# Shaping a nanobody against a PTS EIIB protein

The target is a PTS EIIB type-2 domain-containing protein from Eubacteriales.

Target sequence: MYKIMTICVNGVGTSIMAKKLVSNSISELGYNIKDIEIDETSFSKVETVSCDLLITTAGLGERIPDSVRSHIDVVTVVNMISGKEKMKEALKPYLEKAANDGLISKK

Starting nanobody, numbered sequentially along the chain: DVQLVESGGGVVQPGGSLRLSCVASGYTSDIRAMGWYRQAPGKEREKVAHINSRGSIEYADSAKGRFTISRDESKNTVYLQMNSLRPEDTAAYYCRAIVGLGRDVYWGQGTLVTVSS

None of these binders has been made or tested, so every structure and binding effect is a computed prediction.

## 1. R32T and R54D

Suppose the binder carries R32T and R54D. Does it bind more poorly?

Prediction: Yes, far more poorly. Binder R32 in CDR1 normally forms a salt bridge with target D52, hydrogen-bonds to the target's M1 backbone and rests against its L103. Binder R54 in CDR2 touches target M1. The candidate has no reliable placement, plausibly because threonine lacks arginine's reach and charge, though either replacement could be responsible.

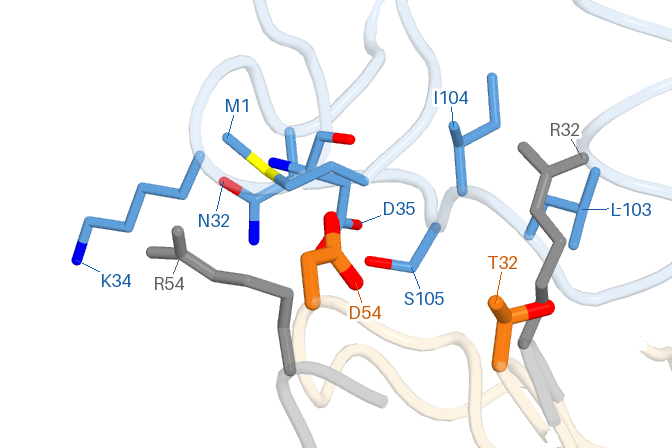
R32T and R54D laid onto the earlier pose, with old side chains gray, new ones orange, and target residues including M1, D35 and L103 blue. Each close-up shows one of several predicted models, with close polar atoms joined by dashes; the text goes by what most predictions agree on, which may be fewer bonds.

## 2. A33L and L101E

Do A33L and L101E improve binding, or are they a liability?

Prediction: They are a severe liability. Binder A33 in CDR1 sits against target G102, while binder L101 in CDR3 grazes target S50 and D52. No convincing complex emerges. Leucine may crowd the first site, and glutamate may repel target D52.

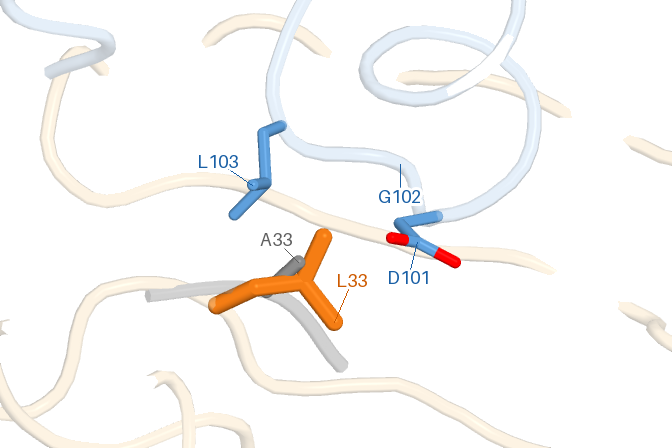
A33L beside target D101, G102 and L103.

## 3. H50L and S56Y

Are H50L and S56Y, both in CDR2, worth making?

Prediction: Probably not; binding is expected to fall sharply. Leucine keeps histidine's contact with target G102, but tyrosine trades serine's hydrogen bond to target D35 for packing against target S105. The binder shifts, and its N52 loses hydrogen bonds to target D35 and the L103 backbone.

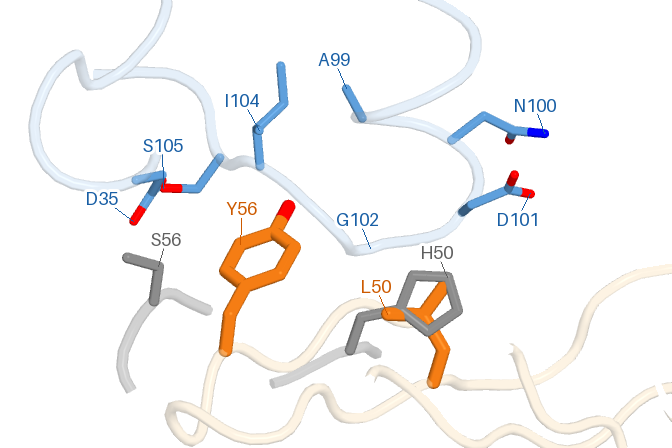
H50L and S56Y with target D35, G102 and S105.

## 4. R96K and R103E

Suppose CDR3 carries R96K and R103E. Is this a poorer binder?

Prediction: Yes, a much poorer one. Binder R96 pairs with target D101, and binder R103 with target D52 and D101. The candidate docks differently: lysine pairs with target D66, and glutamate finds no lasting partner. Reversing a charge beside two aspartates is a likely cause.

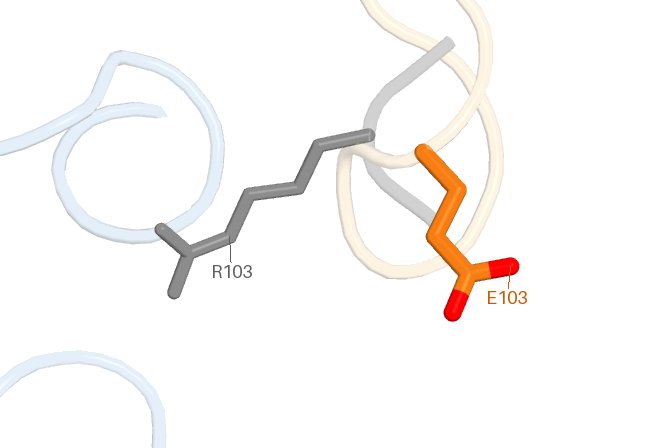
R103E, with the old binder laid onto the new pose and no target residue near enough to draw.

## 5. S53N and L101F

Do S53N and L101F help binding or hurt it?

Prediction: Neither; they are about neutral. In CDR2, asparagine turns a glancing contact with target M1 into a hydrogen bond to its backbone. Phenylalanine spreads over target K3, S50, C51 and D52. The added contacts bring no clear gain, so the starting design remains the running best.

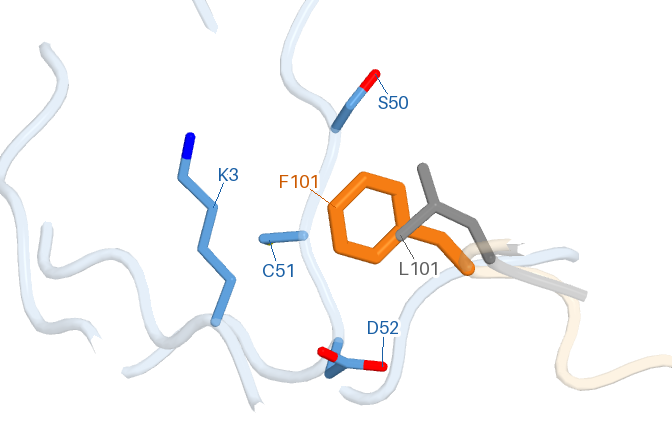
L101F with target K3, S50, C51 and D52.

## 6. A33V and L101M

Consider A33V with L101M. Worth it?

Prediction: Probably, yes; a gain in binding is expected. Valine keeps alanine's contact with target G102 and also reaches target L103. Methionine settles against target C51 and D52. Closer nonpolar packing may outweigh losses elsewhere, including the salt bridge from binder R103 to target D101. Both replacements enter the running best.

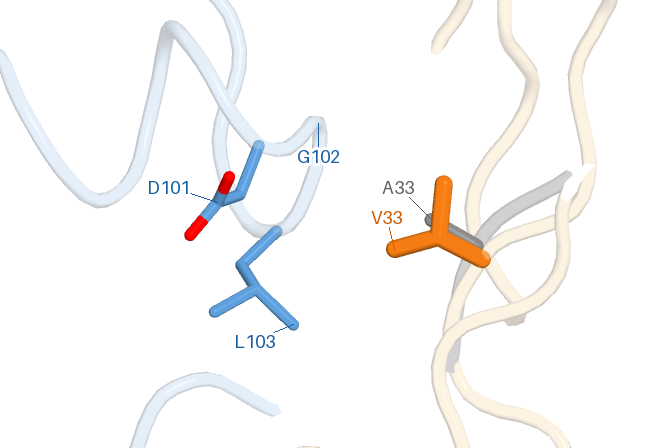
A33V beside target D101, G102 and L103.

## 7. S56G and E58Q

Suppose S56G and E58Q are present in CDR2. Does binding weaken?

Prediction: Yes, it weakens. Glycine gives up serine's hydrogen bond to target D35. Glutamine bonds to the backbone of target A99 and I104, where glutamate only brushes A99, but this apparently fails to compensate.

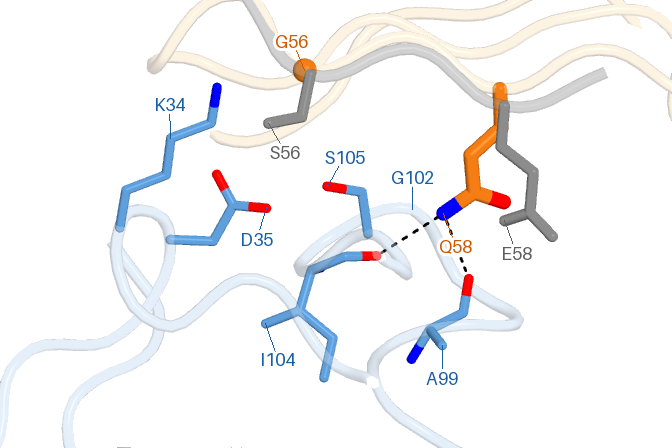
E58Q and S56G with target D35, A99 and I104.

## 8. N52L and R96K

Are N52L and R96K an improvement or a liability?

Prediction: A major liability. Binder N52 in CDR2 hydrogen-bonds to target D35 and the L103 backbone, which a leucine side chain cannot do. Lysine at least retains the charge facing target D101. That makes N52L the likelier cause, but the candidate has no trustworthy pose to inspect.

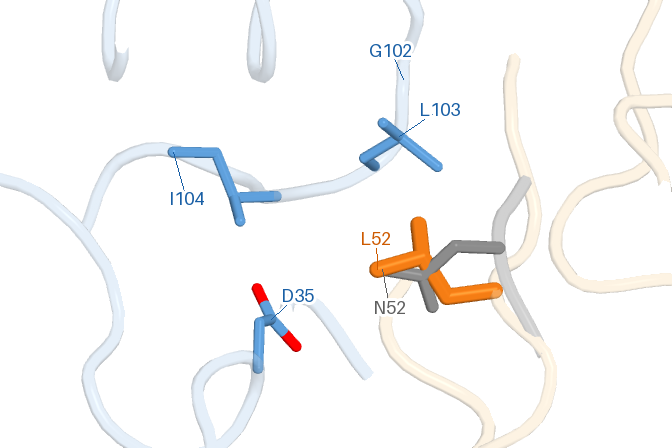
N52L among target D35, G102, L103 and I104.

## 9. N52Y and S53N

Is it worth pairing N52Y with S53N?

Prediction: Probably not; a steep fall in binding is expected. Where the candidate sits is uncertain. S53N, beside target M1, is tolerated in candidate 5, so suspicion falls on tyrosine, which may be too large to reproduce binder N52's hydrogen bonds.

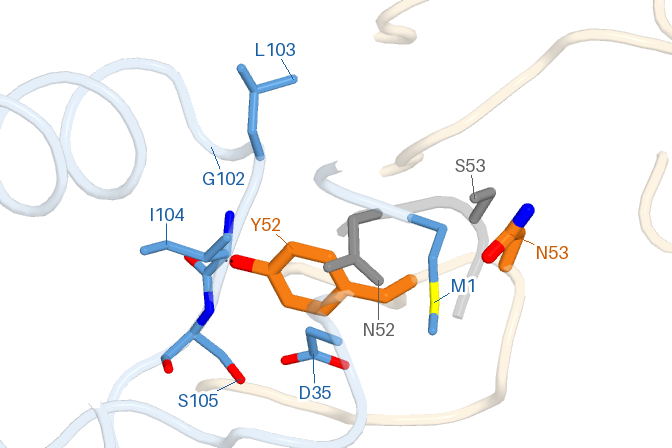
N52Y and S53N with target M1, D35 and L103.

## 10. S53G and R96N

Imagine S53G and R96N in place. Is the binder poorer for them?

Prediction: Yes, it is poorer. Glycine loses serine's faint touch on target M1, and asparagine loses arginine's salt bridge to target D101. Neither makes a steady new contact, and this pair alone cannot show which loss matters.

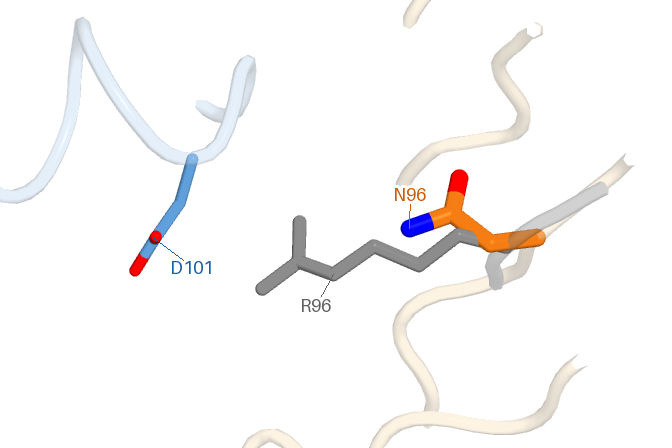
R96N with target D101.

## 11. S56D and M101K

Do S56D and M101K strengthen binding or undermine it?

Prediction: They undermine it badly. Aspartate replaces a hydrogen-bond donor to target D35 with a like charge, and binder N52 also loses its bond to that residue. Lysine leaves methionine's place on target C51 and D52 to lie against target K3. Repulsion could contribute at both sites.

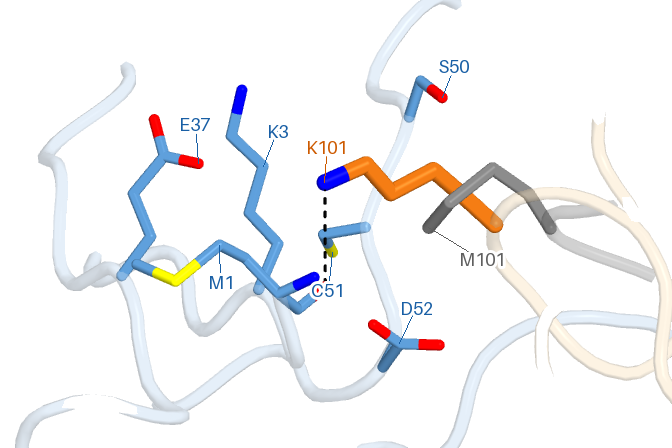
M101K with target K3, C51 and D52.

## 12. R54M and R96N

How about R54M with R96N? Worth it?

Prediction: Not for binding; little change is expected. Methionine lies against target M1 as arginine does, while asparagine again drops the salt bridge to target D101. That bridge seems dispensable, unless methionine offsets its loss. The running best stays as it is.

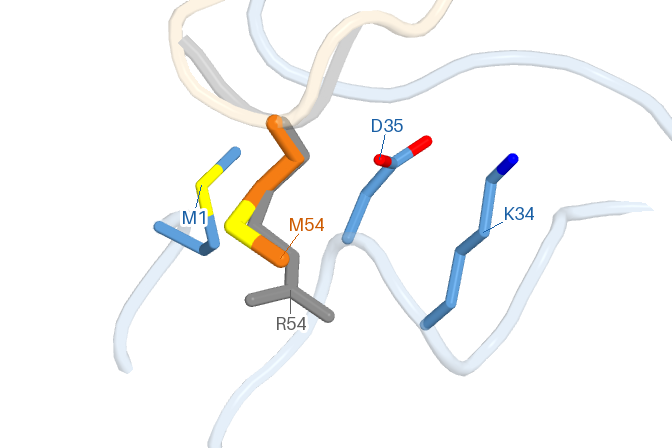
R54M with target M1, K34 and D35.

## 13. R32K and S56N

Suppose the binder has R32K and S56N. Does it hold the target less well?

Prediction: Yes, far less well. Lysine keeps arginine's packing on target L103 but loses the bonds to target M1 and D52. Asparagine bonds to target S105 instead of D35, and binder N52 loses its usual hydrogen bonds. Similar chemistry, it seems, need not preserve geometry.

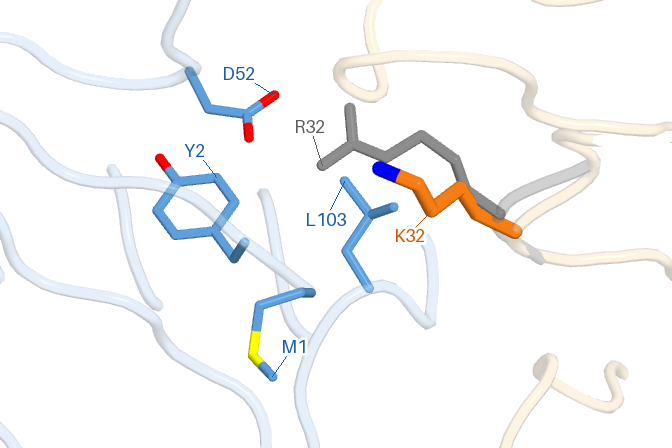
R32K with target M1, Y2, D52 and L103.

## 14. M101Y and R103Y

Are M101Y and R103Y an asset or a liability?

Prediction: A large liability. Binder Y101 adds target K3 and S50 to methionine's contacts. Binder Y103 lies along target K97, D101 and L103, but forfeits arginine's salt bridges to target D52 and D73. Since candidate 5 tolerates a ring at binder position 101, the lost charge is the stronger suspect.

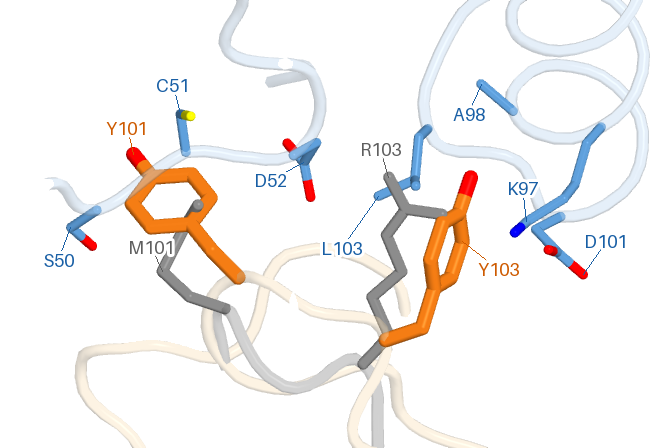
R103Y and M101Y with target C51, D52, K97, D101 and L103.

## 15. S56P and R96K

Would S56P with R96K be worthwhile?

Prediction: Probably not; binding is expected to fall. Lysine preserves the salt bridge to target D101, but proline cannot donate serine's hydrogen bond to target D35. Binder N52 again loses its usual partners, and a new salt bridge from binder R54 to target D35 apparently cannot make up the difference.

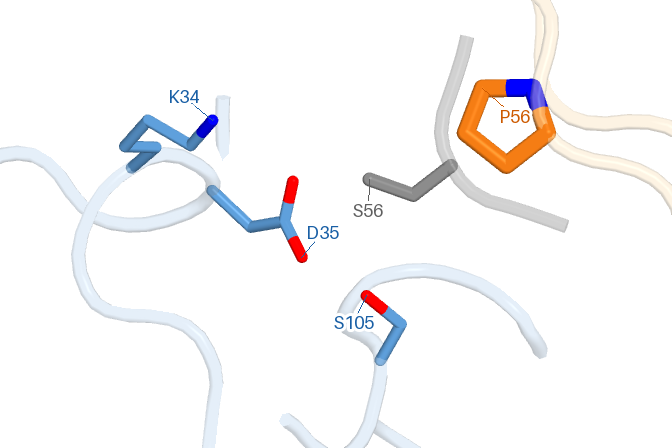
S56P with target K34, D35 and S105.

## 16. I98L and R103H

Suppose CDR3 has I98L and R103H. Does binding suffer?

Prediction: Yes, it declines. Leucine keeps isoleucine's contact with target D101 and adds target L103. Histidine still touches target L103 but offers a hydrogen bond to target D52 in place of arginine's salt bridges. A shorter, mostly neutral side chain probably suits this acidic patch less well.

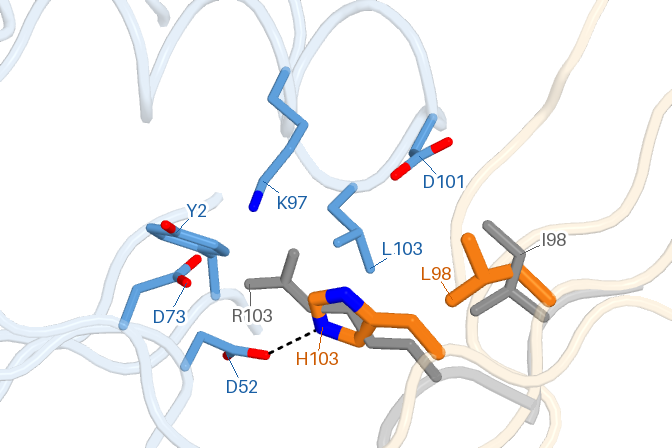
R103H and I98L with target D52, D73, D101 and L103.

## 17. V33N and N52I

Do V33N and N52I improve binding or set it back?

Prediction: They set it far back. Asparagine bonds to the backbone of target G102 but loses valine's contact with target L103. Isoleucine lies along target G102 to S105 without binder N52's hydrogen bonds. Packing appears to be a poor substitute for those bonds, though V33N may share the blame.

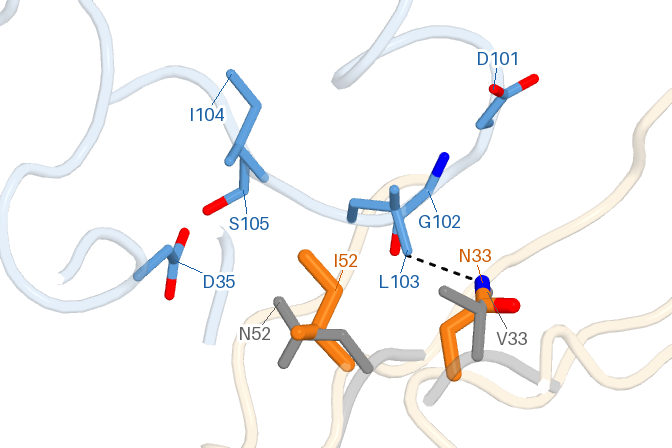
N52I and V33N with target D35, G102, L103 and S105.

## 18. S53D and I98L

Consider S53D with I98L. Worth it?

Prediction: Probably, yes; stronger binding is expected. Aspartate rests against target M1 and hydrogen-bonds to its backbone, where serine hardly reaches. Binder position 98 moves its packing from target D101 to L103, and binder R103 regains its salt bridge to target D101. The credit cannot be divided, and both replacements join the running best.

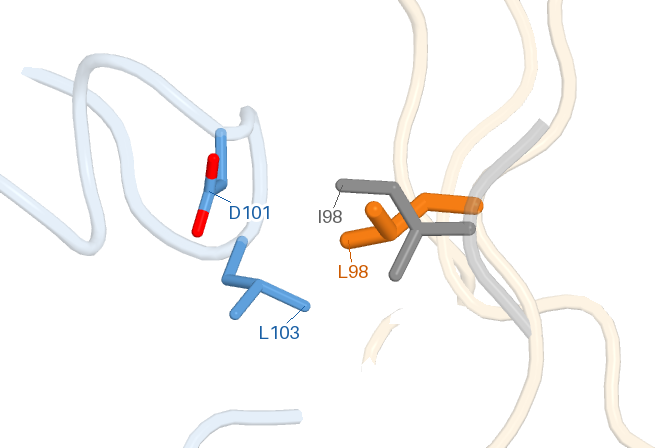
I98L with target D101 and L103.

## 19. H50D and R54V

Suppose H50D and R54V are added. Is this a poorer binder?

Prediction: No, a better one, and both replacements are kept. Aspartate touches target G102 as histidine does. Valine gives up arginine's hydrogen bond to the target K34 backbone but lies against target D35 as well as M1. Binder R96 gains a bond to the target D101 backbone. Valine's compact fit may help, while the contacts leave aspartate's role unexplained.

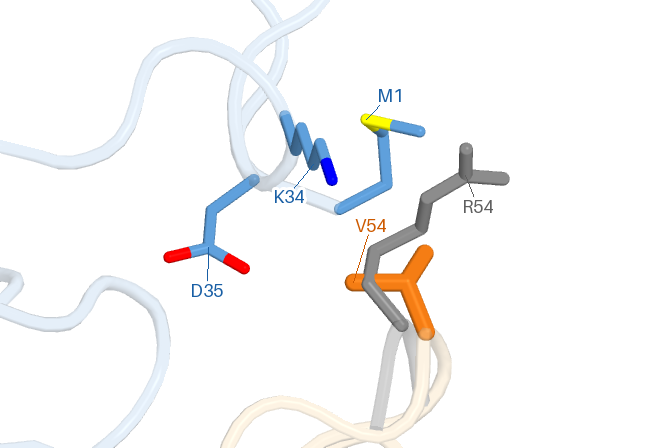
R54V with target M1, K34 and D35.

## What this target wants

Candidate 19 is the best overall. It carries A33V, H50D, S53D, R54V, I98L and L101M, has a confidently modelled interface, and is predicted to bind far better than the start.

Final sequence: DVQLVESGGGVVQPGGSLRLSCVASGYTSDIRVMGWYRQAPGKEREKVADINDVGSIEYADSAKGRFTISRDESKNTVYLQMNSLRPEDTAAYYCRALVGMGRDVYWGQGTLVTVSS

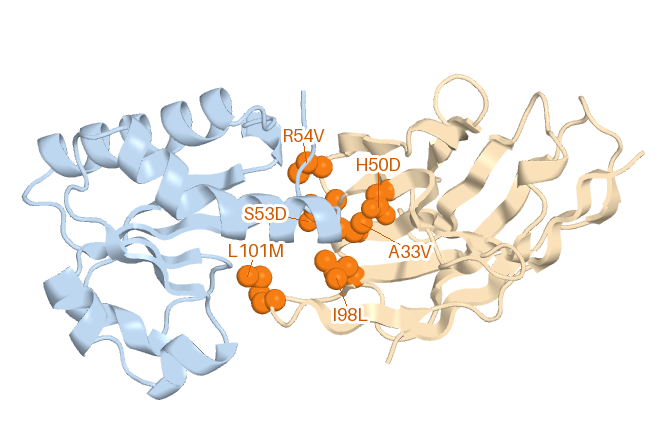
The whole final complex, with the target pale blue, the binder pale orange and side chains that differ from the start as orange spheres.

The predictions favor keeping the binder's polar anchors. Binder N52 and S56 hydrogen-bond to target D35, while binder R32 reaches target D52 and binder R103 reaches target D52 and D101. Every candidate that changes one of these fares worse, although replacements always come in pairs, so each role is an inference. Binder R96 appears more negotiable.

Around these anchors, the predictions favor moderate nonpolar side chains: binder V33 and L98 against target D101 to L103, binder V54 against target M1 and D35, and binder M101 against target C51 and D52. Aspartate is accommodated at binder positions 50 and 53.

They argue against acidic side chains at binder positions 56, 101 and 103, which lie near target aspartates, and against trading the anchors' hydrogen bonds and salt bridges for more packing.